# Design review: a minibinder against Mini-ribonuclease 3

The target was bacterial Mini-ribonuclease 3.

Target sequence: MEEKLIVEDNKDFIGIIRQVLDVKQVDVMSYSPLTLAYIGDDAYDLVIRTYLLGKGNMPVNKLNRMADGLVRAKAQSDMMDVIEPMLDEEEHAVYKRGRNAKSYTKAKNATVADYRRATGFEALMGYLYLQGRYVRMVELIRAGIIERLDADEI

Starting binder sequence: GLTEKERQDAIEFLRGDVKRTKAKKERFIVMHNLMPGLAPEEEFEGIIRALEAKIARLERRIRELEAMQ

Structure prediction before any mutation:
């Protein structure tokens, strides 16, 4: 029986990776929040760069500057103001694990608070990516970045 | 070979990756230091070593491209 490697191009990217590279799915919740954030940072960056390329051809240095404005910890932290109320119970638990709601650090340090929220966001992105829930992942990203774009972005 | 424009575009692409990878490493170091128990120590160290190795590889490739003049 032939593999279905090419039958559904772009429909299940994580499934293609696992099938072609011969790896099995692991329980995604068995990864630490930092591991989830590690892969989630890459997945989010890919979505953002794909979005920016879709806006038009541009020099690489401009692409890098625009992407920076959307992927840095402050930007991700601000996105969570919009995203967090949209989360279901499971998604919110993943975000909170990455944010570590129980903290030895005080919320008075804005940079630390931004890093915590950004890590939570990236853990959530990694969770959704590894589960193959791409539509949900991109919907949350869109909701978060709309408020960081001007009113003409409709 | 590469045209001068193609060489410069490749260098700028790689510099962007270096910047992003360095920023990721900094975030994980800060999170680890401020929130003990977020990940096992061996896992954190493995992640940092992987990010450092990527930075070194990217910087070596940049130097190679810069030397091709």
């Amino acid at each position: 029986m032939e593999e279905k490697l090419i039958v559904e191009d772009n429909k299940d990217f994580i499934g293609i990776i696992r099938q072609v590279l011969d790896v099995k799915q692991v329980d995604v919740m068995s990864y630490s929040p930092l591991t989830l954030a590690y892969i989630g940072d890459d997945a989010y960056d890919l979505v953002i760069r794909t979005y920016l390329l879709g806006k038009g051809n541009m020099p690489v240095n401009k692409l890098n500057r625009m992407a920076d404005g959307l992927v840095r910890a402050k930007a991700q932290s601000d996105m969570m103001d919009v995203i967090e109320p949209m989360l279901d119970e499971e998604e919110h638990a993943v975000y909170k694990r990455g944010r570590n709601a129980k903290s030895y650090t005080k919320a008075k340090n804005a940079t630390v608070a931004d890093y915590r929220r950004a890590t939570g966001f990236e853990a959530l992105m990694g969770y959704l990516y590894l589960q193959g829930r791409y539509v949900r992942m991109v919907e949350l990203i869109r909701a978060g970045i709309i408020e960081r774009l001007d009113a003409d972005e409709i | 070979g590469l045209t001068e424009k193609e060489r410069q575009d490749a260098i700028e692409f790689l510099r962007g990756d270096v910047k992003r990878t360095k920023a990721k490493k900094e975030r994980f170091i800060v999170m680890h230091n401020l929130m003990p128990g977020l990940a096992p120590e061996e896992e954190f160290e493995g992640i940092i070593r992987a990010l450092e190795a990527k930075i070194a590889r990217l910087e070596r490739r940049i130097r190679e491209l810069e030397a091709m003049q």

All structures and effects on binding described here were computational predictions, not measurements.

## 1. p.Met31Leu and p.Leu34Ile

In the binder's first helix, Met31 lay against target Tyr115, Arg116 and Thr119, and Leu34 against target Val112. Together, the substitutions were predicted to make little difference to binding. Both new side chains kept the same partners, suggesting that these sites accepted similar hydrophobic shapes. The starting sequence remained the working design.

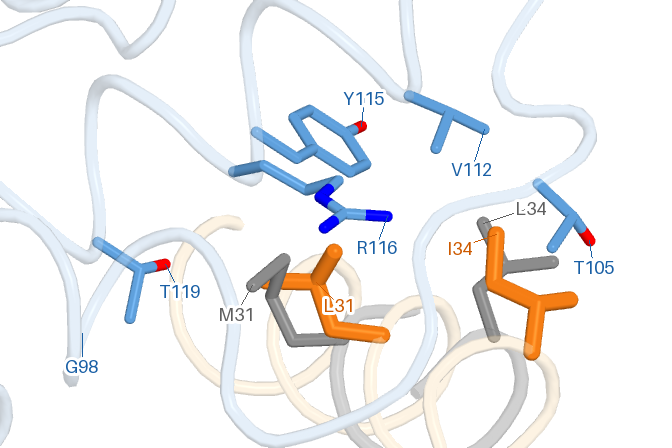
p.Met31Leu and p.Leu34Ile near target Val112, Tyr115, Arg116 and Thr119, with old side chains gray, new ones orange and target residues blue. Here and below, any dashes link polar atoms that lie close in one sampled model; the text goes by what most predictions agree on, which may be fewer bonds.

## 2. p.Phe28Tyr

Binder Phe28, in the first helix, rested on target Leu34, Ala37 and Tyr38. The tyrosine candidate was expected to bind about as well as the working design. It hydrogen-bonded to the target's Tyr38 backbone but kept its packing only with target Leu34, perhaps an even trade. Phenylalanine stayed.

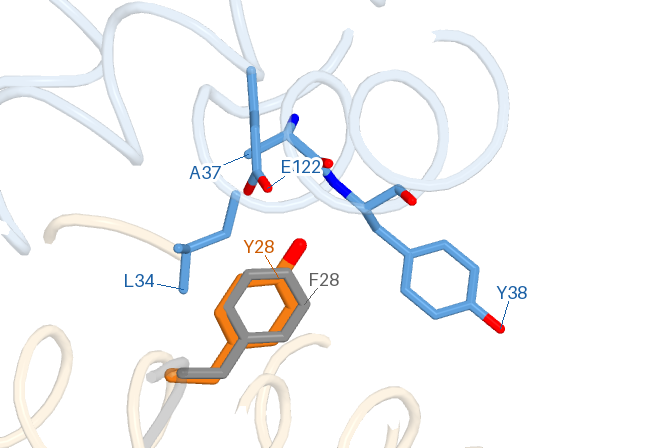
p.Phe28Tyr beside target Leu34, Ala37 and Tyr38.

## 3. p.Lys19Arg and p.Met31Arg

On the first helix, binder Lys19 formed a salt bridge with target Asp68, while Met31 touched target Tyr115, Arg116 and Thr119. Incorporating both arginines was predicted to boost affinity, and this became the working design.

Binder Arg19 only grazed target Asn64 and Asp68. Binder Arg31 hydrogen-bonded to target Thr119 and paired with target Glu122, which lost its bridge to binder Arg27. Neither substitution was tested alone, so neither could take the credit.

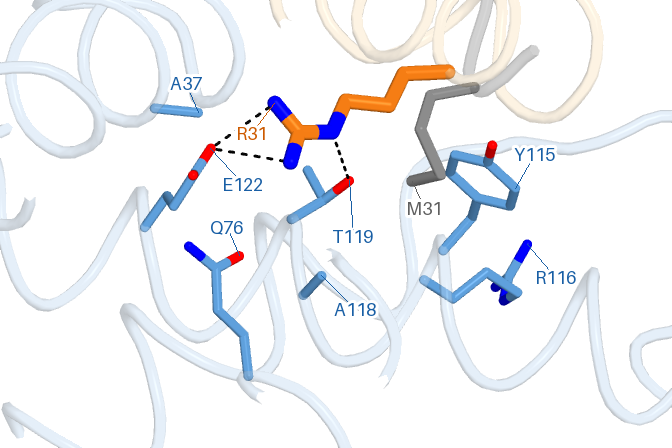
p.Met31Arg among target Tyr115, Arg116, Thr119 and Glu122.

## 4. p.Arg20Val

Binder Arg20, in the first helix, lay against target Arg49 despite their like charges. Under p.Arg20Val, predicted affinity went down, and the candidate was dropped. It had no reliable bound model. Any relief from repulsion may have been outweighed by losing a long, polar side chain near target Asp45 and Asp68.

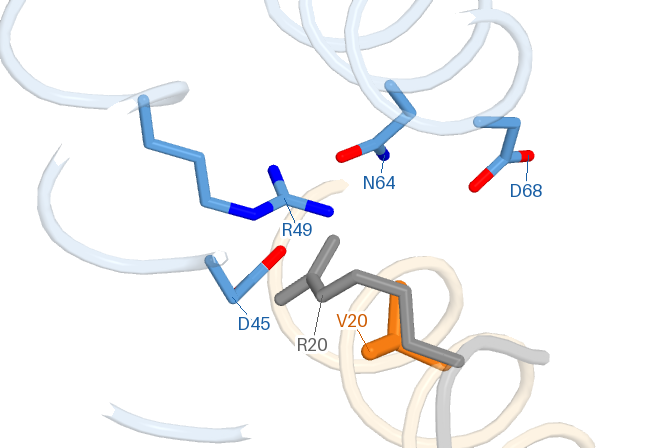
p.Arg20Val with target Asp45, Arg49, Asn64 and Asp68.

## 5. p.Arg27Glu

From the first helix, binder Arg27 formed a salt bridge with target Asp41 and leaned on target Tyr115. Reversing its charge was predicted to impair binding, so arginine stayed. The binder's placement became uncertain, but repulsion from target Asp41 and Glu122 was a plausible cause.

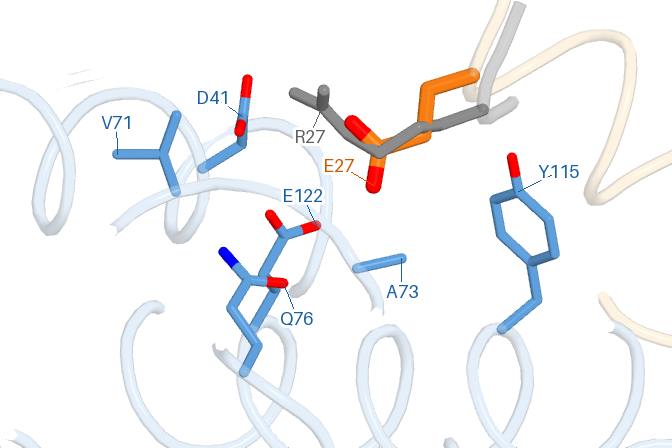
p.Arg27Glu near target Asp41, Tyr115 and Glu122.

## 6. p.Phe28Tyr

This substitution was tried again with binder Arg19 and Arg31 present, where Phe28 still contacted target Leu34, Ala37 and Tyr38. The candidate was predicted to bind less avidly than the working design and was set aside. No dependable complex emerged. Nearby binder Arg31 may have left less room for the hydroxyl tolerated earlier.

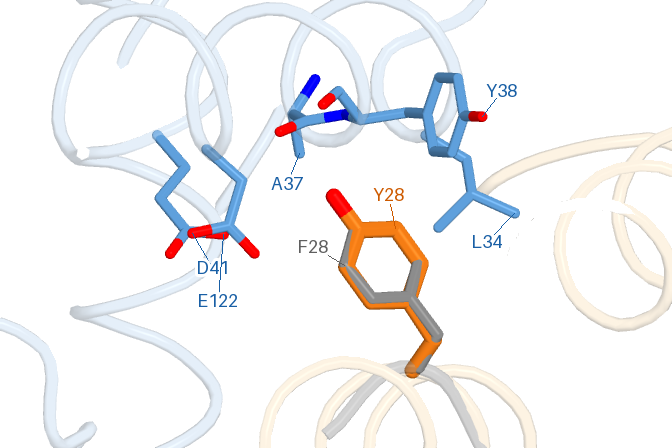
p.Phe28Tyr with target Leu34, Ala37, Tyr38 and Asp41.

## 7. p.Arg19Pro and p.Ala39Leu

Binder Arg19 lightly touched target Asn64 and Asp68, and Ala39, in the binder's loop, sat against target Leu34. Incorporating the pair was expected to reduce affinity sharply, and neither was kept. The binder could not be placed reliably. Proline could have disrupted the helix and leucine could have crowded the loop, but their effects were not separated.

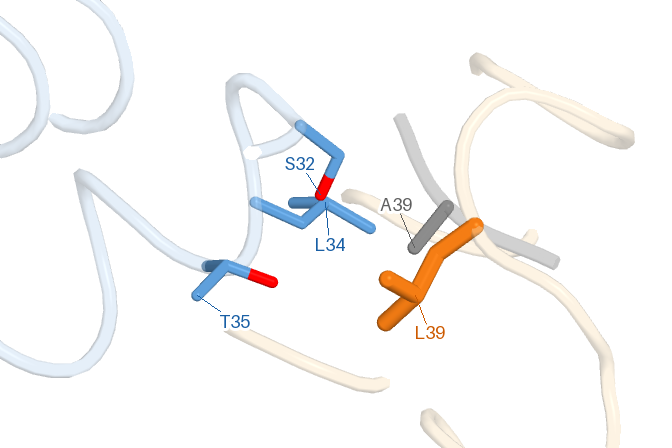
p.Ala39Leu beside target Ser32, Leu34 and Thr35.

## 8. p.Gln8Glu

Binder Gln8, early in the first helix, had no consistent contact with the target. Under p.Gln8Glu, modelled affinity held steady. Glutamate found no partner either, which likely explained why the added charge mattered little. The working design was unchanged.

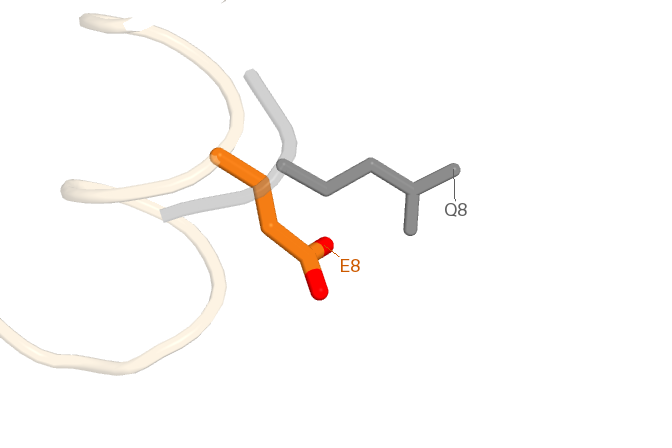
p.Gln8Glu, with no target residue close enough to draw.

## 9. p.Met35Leu

Met35, in the binder's loop, rested against target Arg116 and Thr119. Changing it to leucine was predicted to impair binding, and the substitution was discarded. With no trustworthy complex to inspect, one possibility was that branched leucine suited this polar patch less well than flexible methionine.

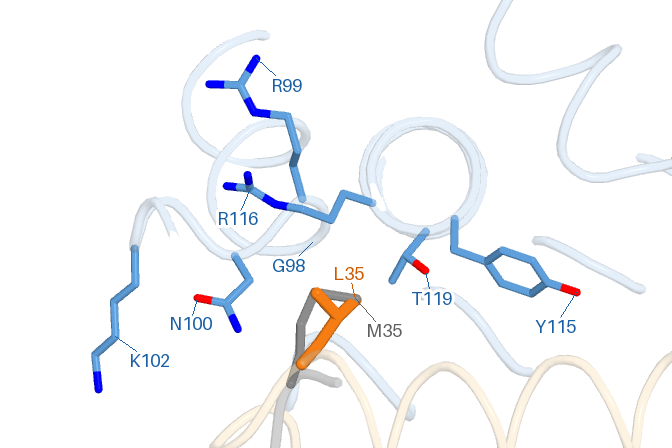
p.Met35Leu near target Asn100, Arg116 and Thr119.

## 10. p.Pro36Asp

Pro36, also in the binder's loop, contacted target Tyr104. The aspartate candidate was expected to bind less avidly than the working design, so proline stayed. The new residue's backbone hydrogen-bonded to target Asn100, and binder Met35 reached target Arg99. These gains apparently did not repay the loss of proline's packing or rigidity.

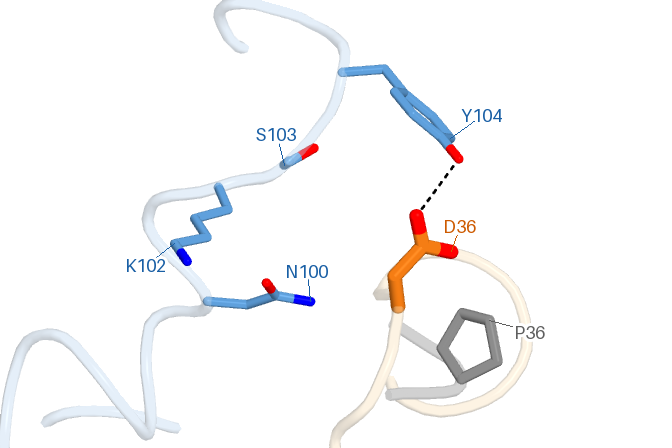
p.Pro36Asp beside target Asn100, Ser103 and Tyr104.

## 11. p.Met35Asp

This substitution put an acid where binder Met35 touched target Arg116 and Thr119. Incorporating it was predicted to boost affinity, and it was carried forward.

Binder Asp35 formed a salt bridge with target Arg116 and both packed against and hydrogen-bonded to target Asn100. Binder Arg19 also gained a bridge to target Asp68. The patch facing the loop seemed to favor a complementary charge over hydrophobic contact.

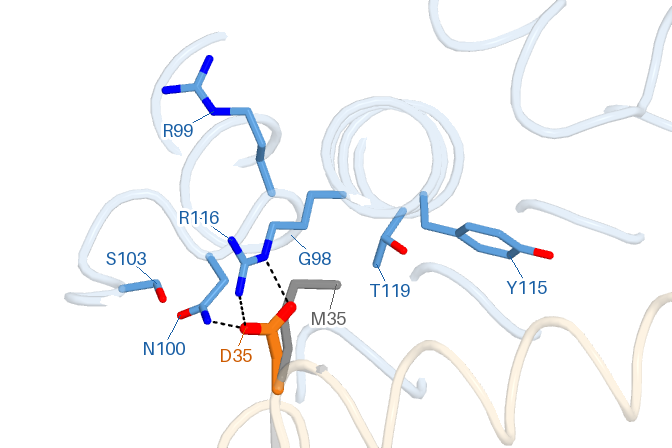
p.Met35Asp with target Asn100, Arg116 and Thr119.

## 12. p.Lys24Arg

Binder Lys24, in the first helix, bridged to target Asp41 and Asp42, lay against target Tyr38 and hydrogen-bonded to its backbone. Under p.Lys24Arg, computed affinity held steady. Arginine reproduced those interactions, which likely explained the tie despite added contacts with target Val60, Leu63 and Asn64 elsewhere. It was not adopted.

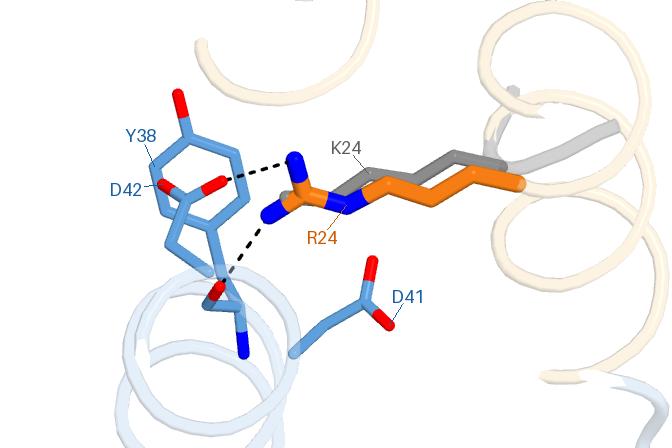
p.Lys24Arg near target Tyr38, Asp41 and Asp42.

## 13. p.Arg20Asp and p.Phe28Leu

Binder Arg20 touched target Arg49 and hydrogen-bonded to target Asn64, while binder Phe28 covered target Leu34, Ala37 and Tyr38. The two substitutions were expected to impair binding severely and were dropped. No credible bound arrangement was found. Aspartate may have repelled nearby target acids, or leucine may have underfilled the ring's site, but blame could not be divided.

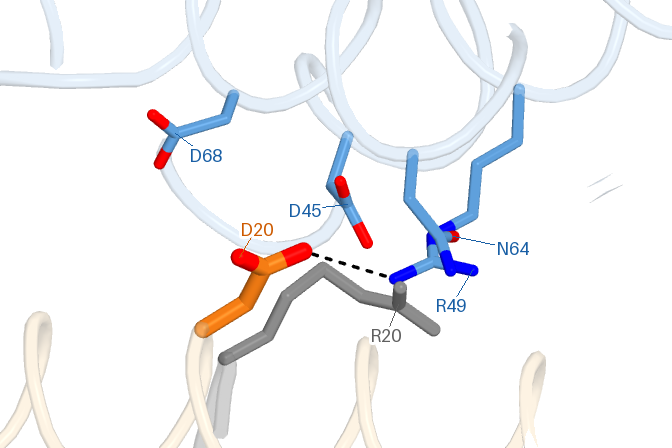
p.Arg20Asp among target Asp45, Arg49, Asn64 and Asp68.

## 14. p.Asp35Ala

Binder Asp35 linked the loop to target Asn100 and Arg116. The alanine candidate was predicted to bind far less avidly than the working design and was rejected. Its position on the target was unresolved, but a methyl group could supply neither the hydrogen bond nor the salt bridge, plausibly explaining the loss.

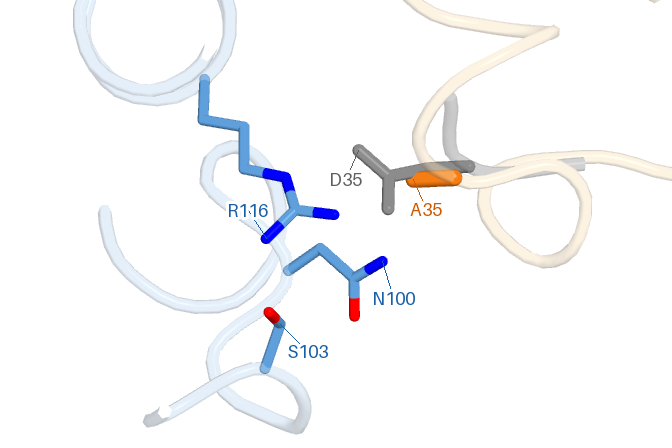
p.Asp35Ala beside target Asn100, Ser103 and Arg116.

## 15. p.Asp35Asn

Here a neutral amide of similar size replaced the binder carboxylate that engaged target Asn100 and Arg116. Incorporating it was expected to reduce affinity, so aspartate stayed. Binder Asn35 merely brushed target Asn100 and Lys102, and the salt bridge was gone. This suggested that the charge mattered beyond shape and polarity.

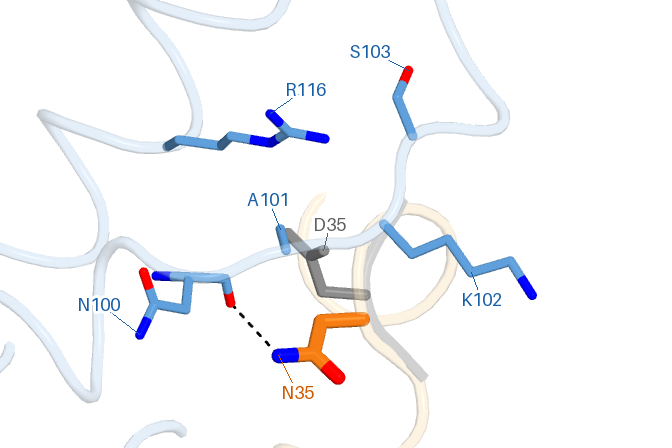
p.Asp35Asn with target Asn100, Lys102 and Arg116.

## 16. p.Ala39Asn

Binder Ala39 sat in the loop against target Leu34. Under p.Ala39Asn, predicted affinity went down steeply, and alanine was retained. The complex could not be modelled with confidence. A larger, polar residue probably fitted poorly against leucine, and a size limit would also agree with candidate 7.

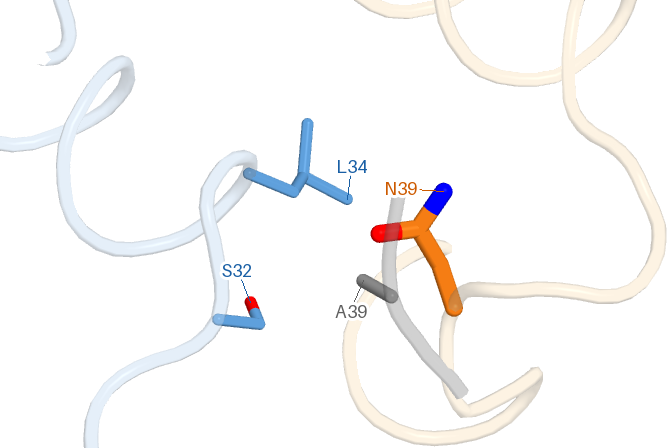
p.Ala39Asn near target Ser32 and Leu34.

## 17. p.Arg31Leu

Binder Arg31 touched target Leu34, hydrogen-bonded to target Thr119 and paired with target Glu122. Replacing it with leucine was predicted to improve binding, and the candidate became the working design.

Binder Leu31 settled against target Tyr115, Arg116 and Thr119. The first helix gained contacts with target Val60, Leu63 and Asn64, although binder Arg27 lost its bridge to target Asp41 and binder Leu38 lost its packing with target Pro33 and Leu34. Leucine had brought no gain as part of candidate 1, so its advantage here may have reflected the newer background, or the removal of a positive charge near target Arg116.

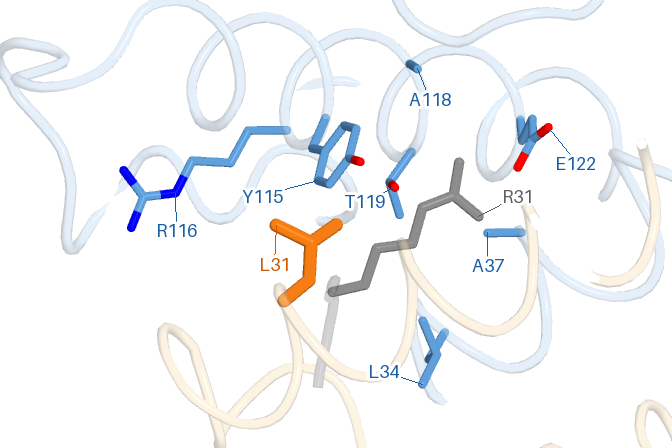
p.Arg31Leu among target Tyr115, Arg116, Thr119 and Glu122.

## 18. p.Lys24Thr

By now binder Lys24 contacted only target Asp41, through packing and a salt bridge. The threonine candidate was expected to bind more avidly than the working design, and replaced it.

Binder Thr24 stayed against target Asp41 and hydrogen-bonded to it, while binder Asp35 gained a hydrogen bond to target Ser103. A short donor may have engaged the acid with less loss of flexibility than lysine or arginine.

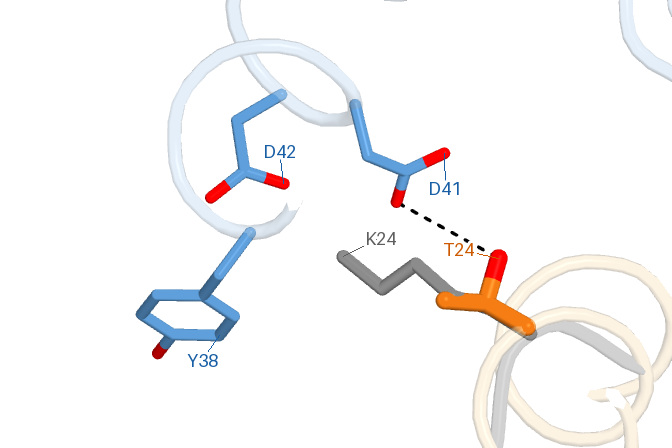
p.Lys24Thr beside target Tyr38, Asp41 and Asp42.

## 19. p.Arg27Gly

Binder Arg27 lay along target Tyr115 and Ala118, hydrogen-bonded to target Thr119 and bridged to target Glu122. Incorporating glycine was predicted to reduce affinity greatly, and it was not kept.

Binder Gly27 scarcely reached target Tyr115. The binder's loop also lost its links from Asp35 to target Ser103 and Arg116, and from Leu38 to the target's Leu34 backbone. Arginine thus appeared to anchor the wider region, though glycine may also have loosened the helix.

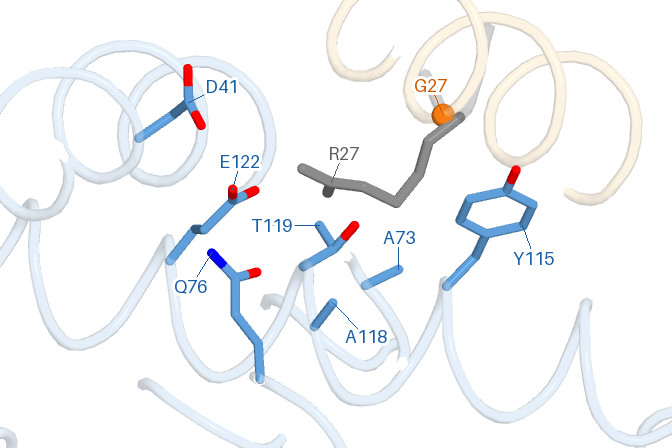
p.Arg27Gly with target Tyr115, Ala118, Thr119 and Glu122.

## The final design and what the target favored

Candidate 18 was the best overall, with far better predicted binding than the start. It carried p.Lys19Arg, p.Lys24Thr, p.Met31Leu and p.Met35Asp.

Final binder sequence: GLTEKERQDAIEFLRGDVRRTKATKERFIVLHNLDPGLAPEEEFEGIIRALEAKIARLERRIRELEAMQ

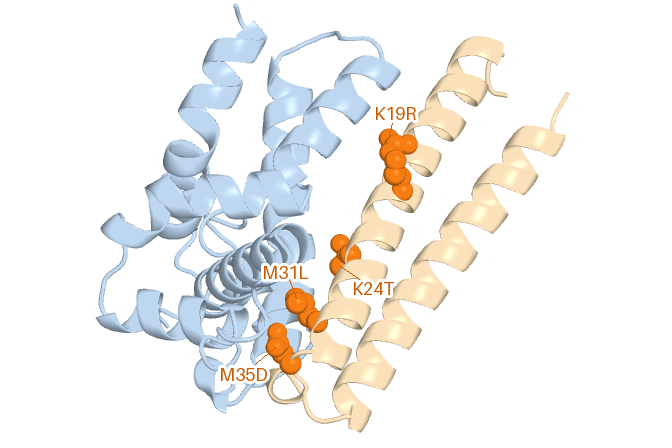
The final complex, with the target pale blue, the binder pale orange and side chains that differ from the start as orange spheres.

The predictions favored two charged anchors on the binder: Arg27 facing target Glu122 and Tyr115, and Asp35 facing target Arg116, Asn100 and Ser103. Around them, they favored hydrophobic binder side chains, with Phe28 on target Leu34, Ala37 and Tyr38, and Leu31 on target Tyr115, Arg116 and Thr119. A short hydrogen-bond donor at binder position 24 suited target Asp41. Binder Arg19 and Arg20 both ended up paired with target Asp68, though the contribution of Arg19 was never isolated.

Other modelled contacts went untested. These included binder Phe13 on target Val60 and Leu63, binder Glu43 with target Ser32 and Thr35, and binder Ile47 and Leu51 on target Tyr38.

On the binder, the predictions argued against removing or reversing the charge at position 27, neutralizing Asp35, shortening Arg20, exchanging Pro36 for an acid or enlarging Ala39. Tyrosine at position 28 was neutral in one background and unfavorable in another, so a tolerated substitution merited rechecking whenever its neighbors changed.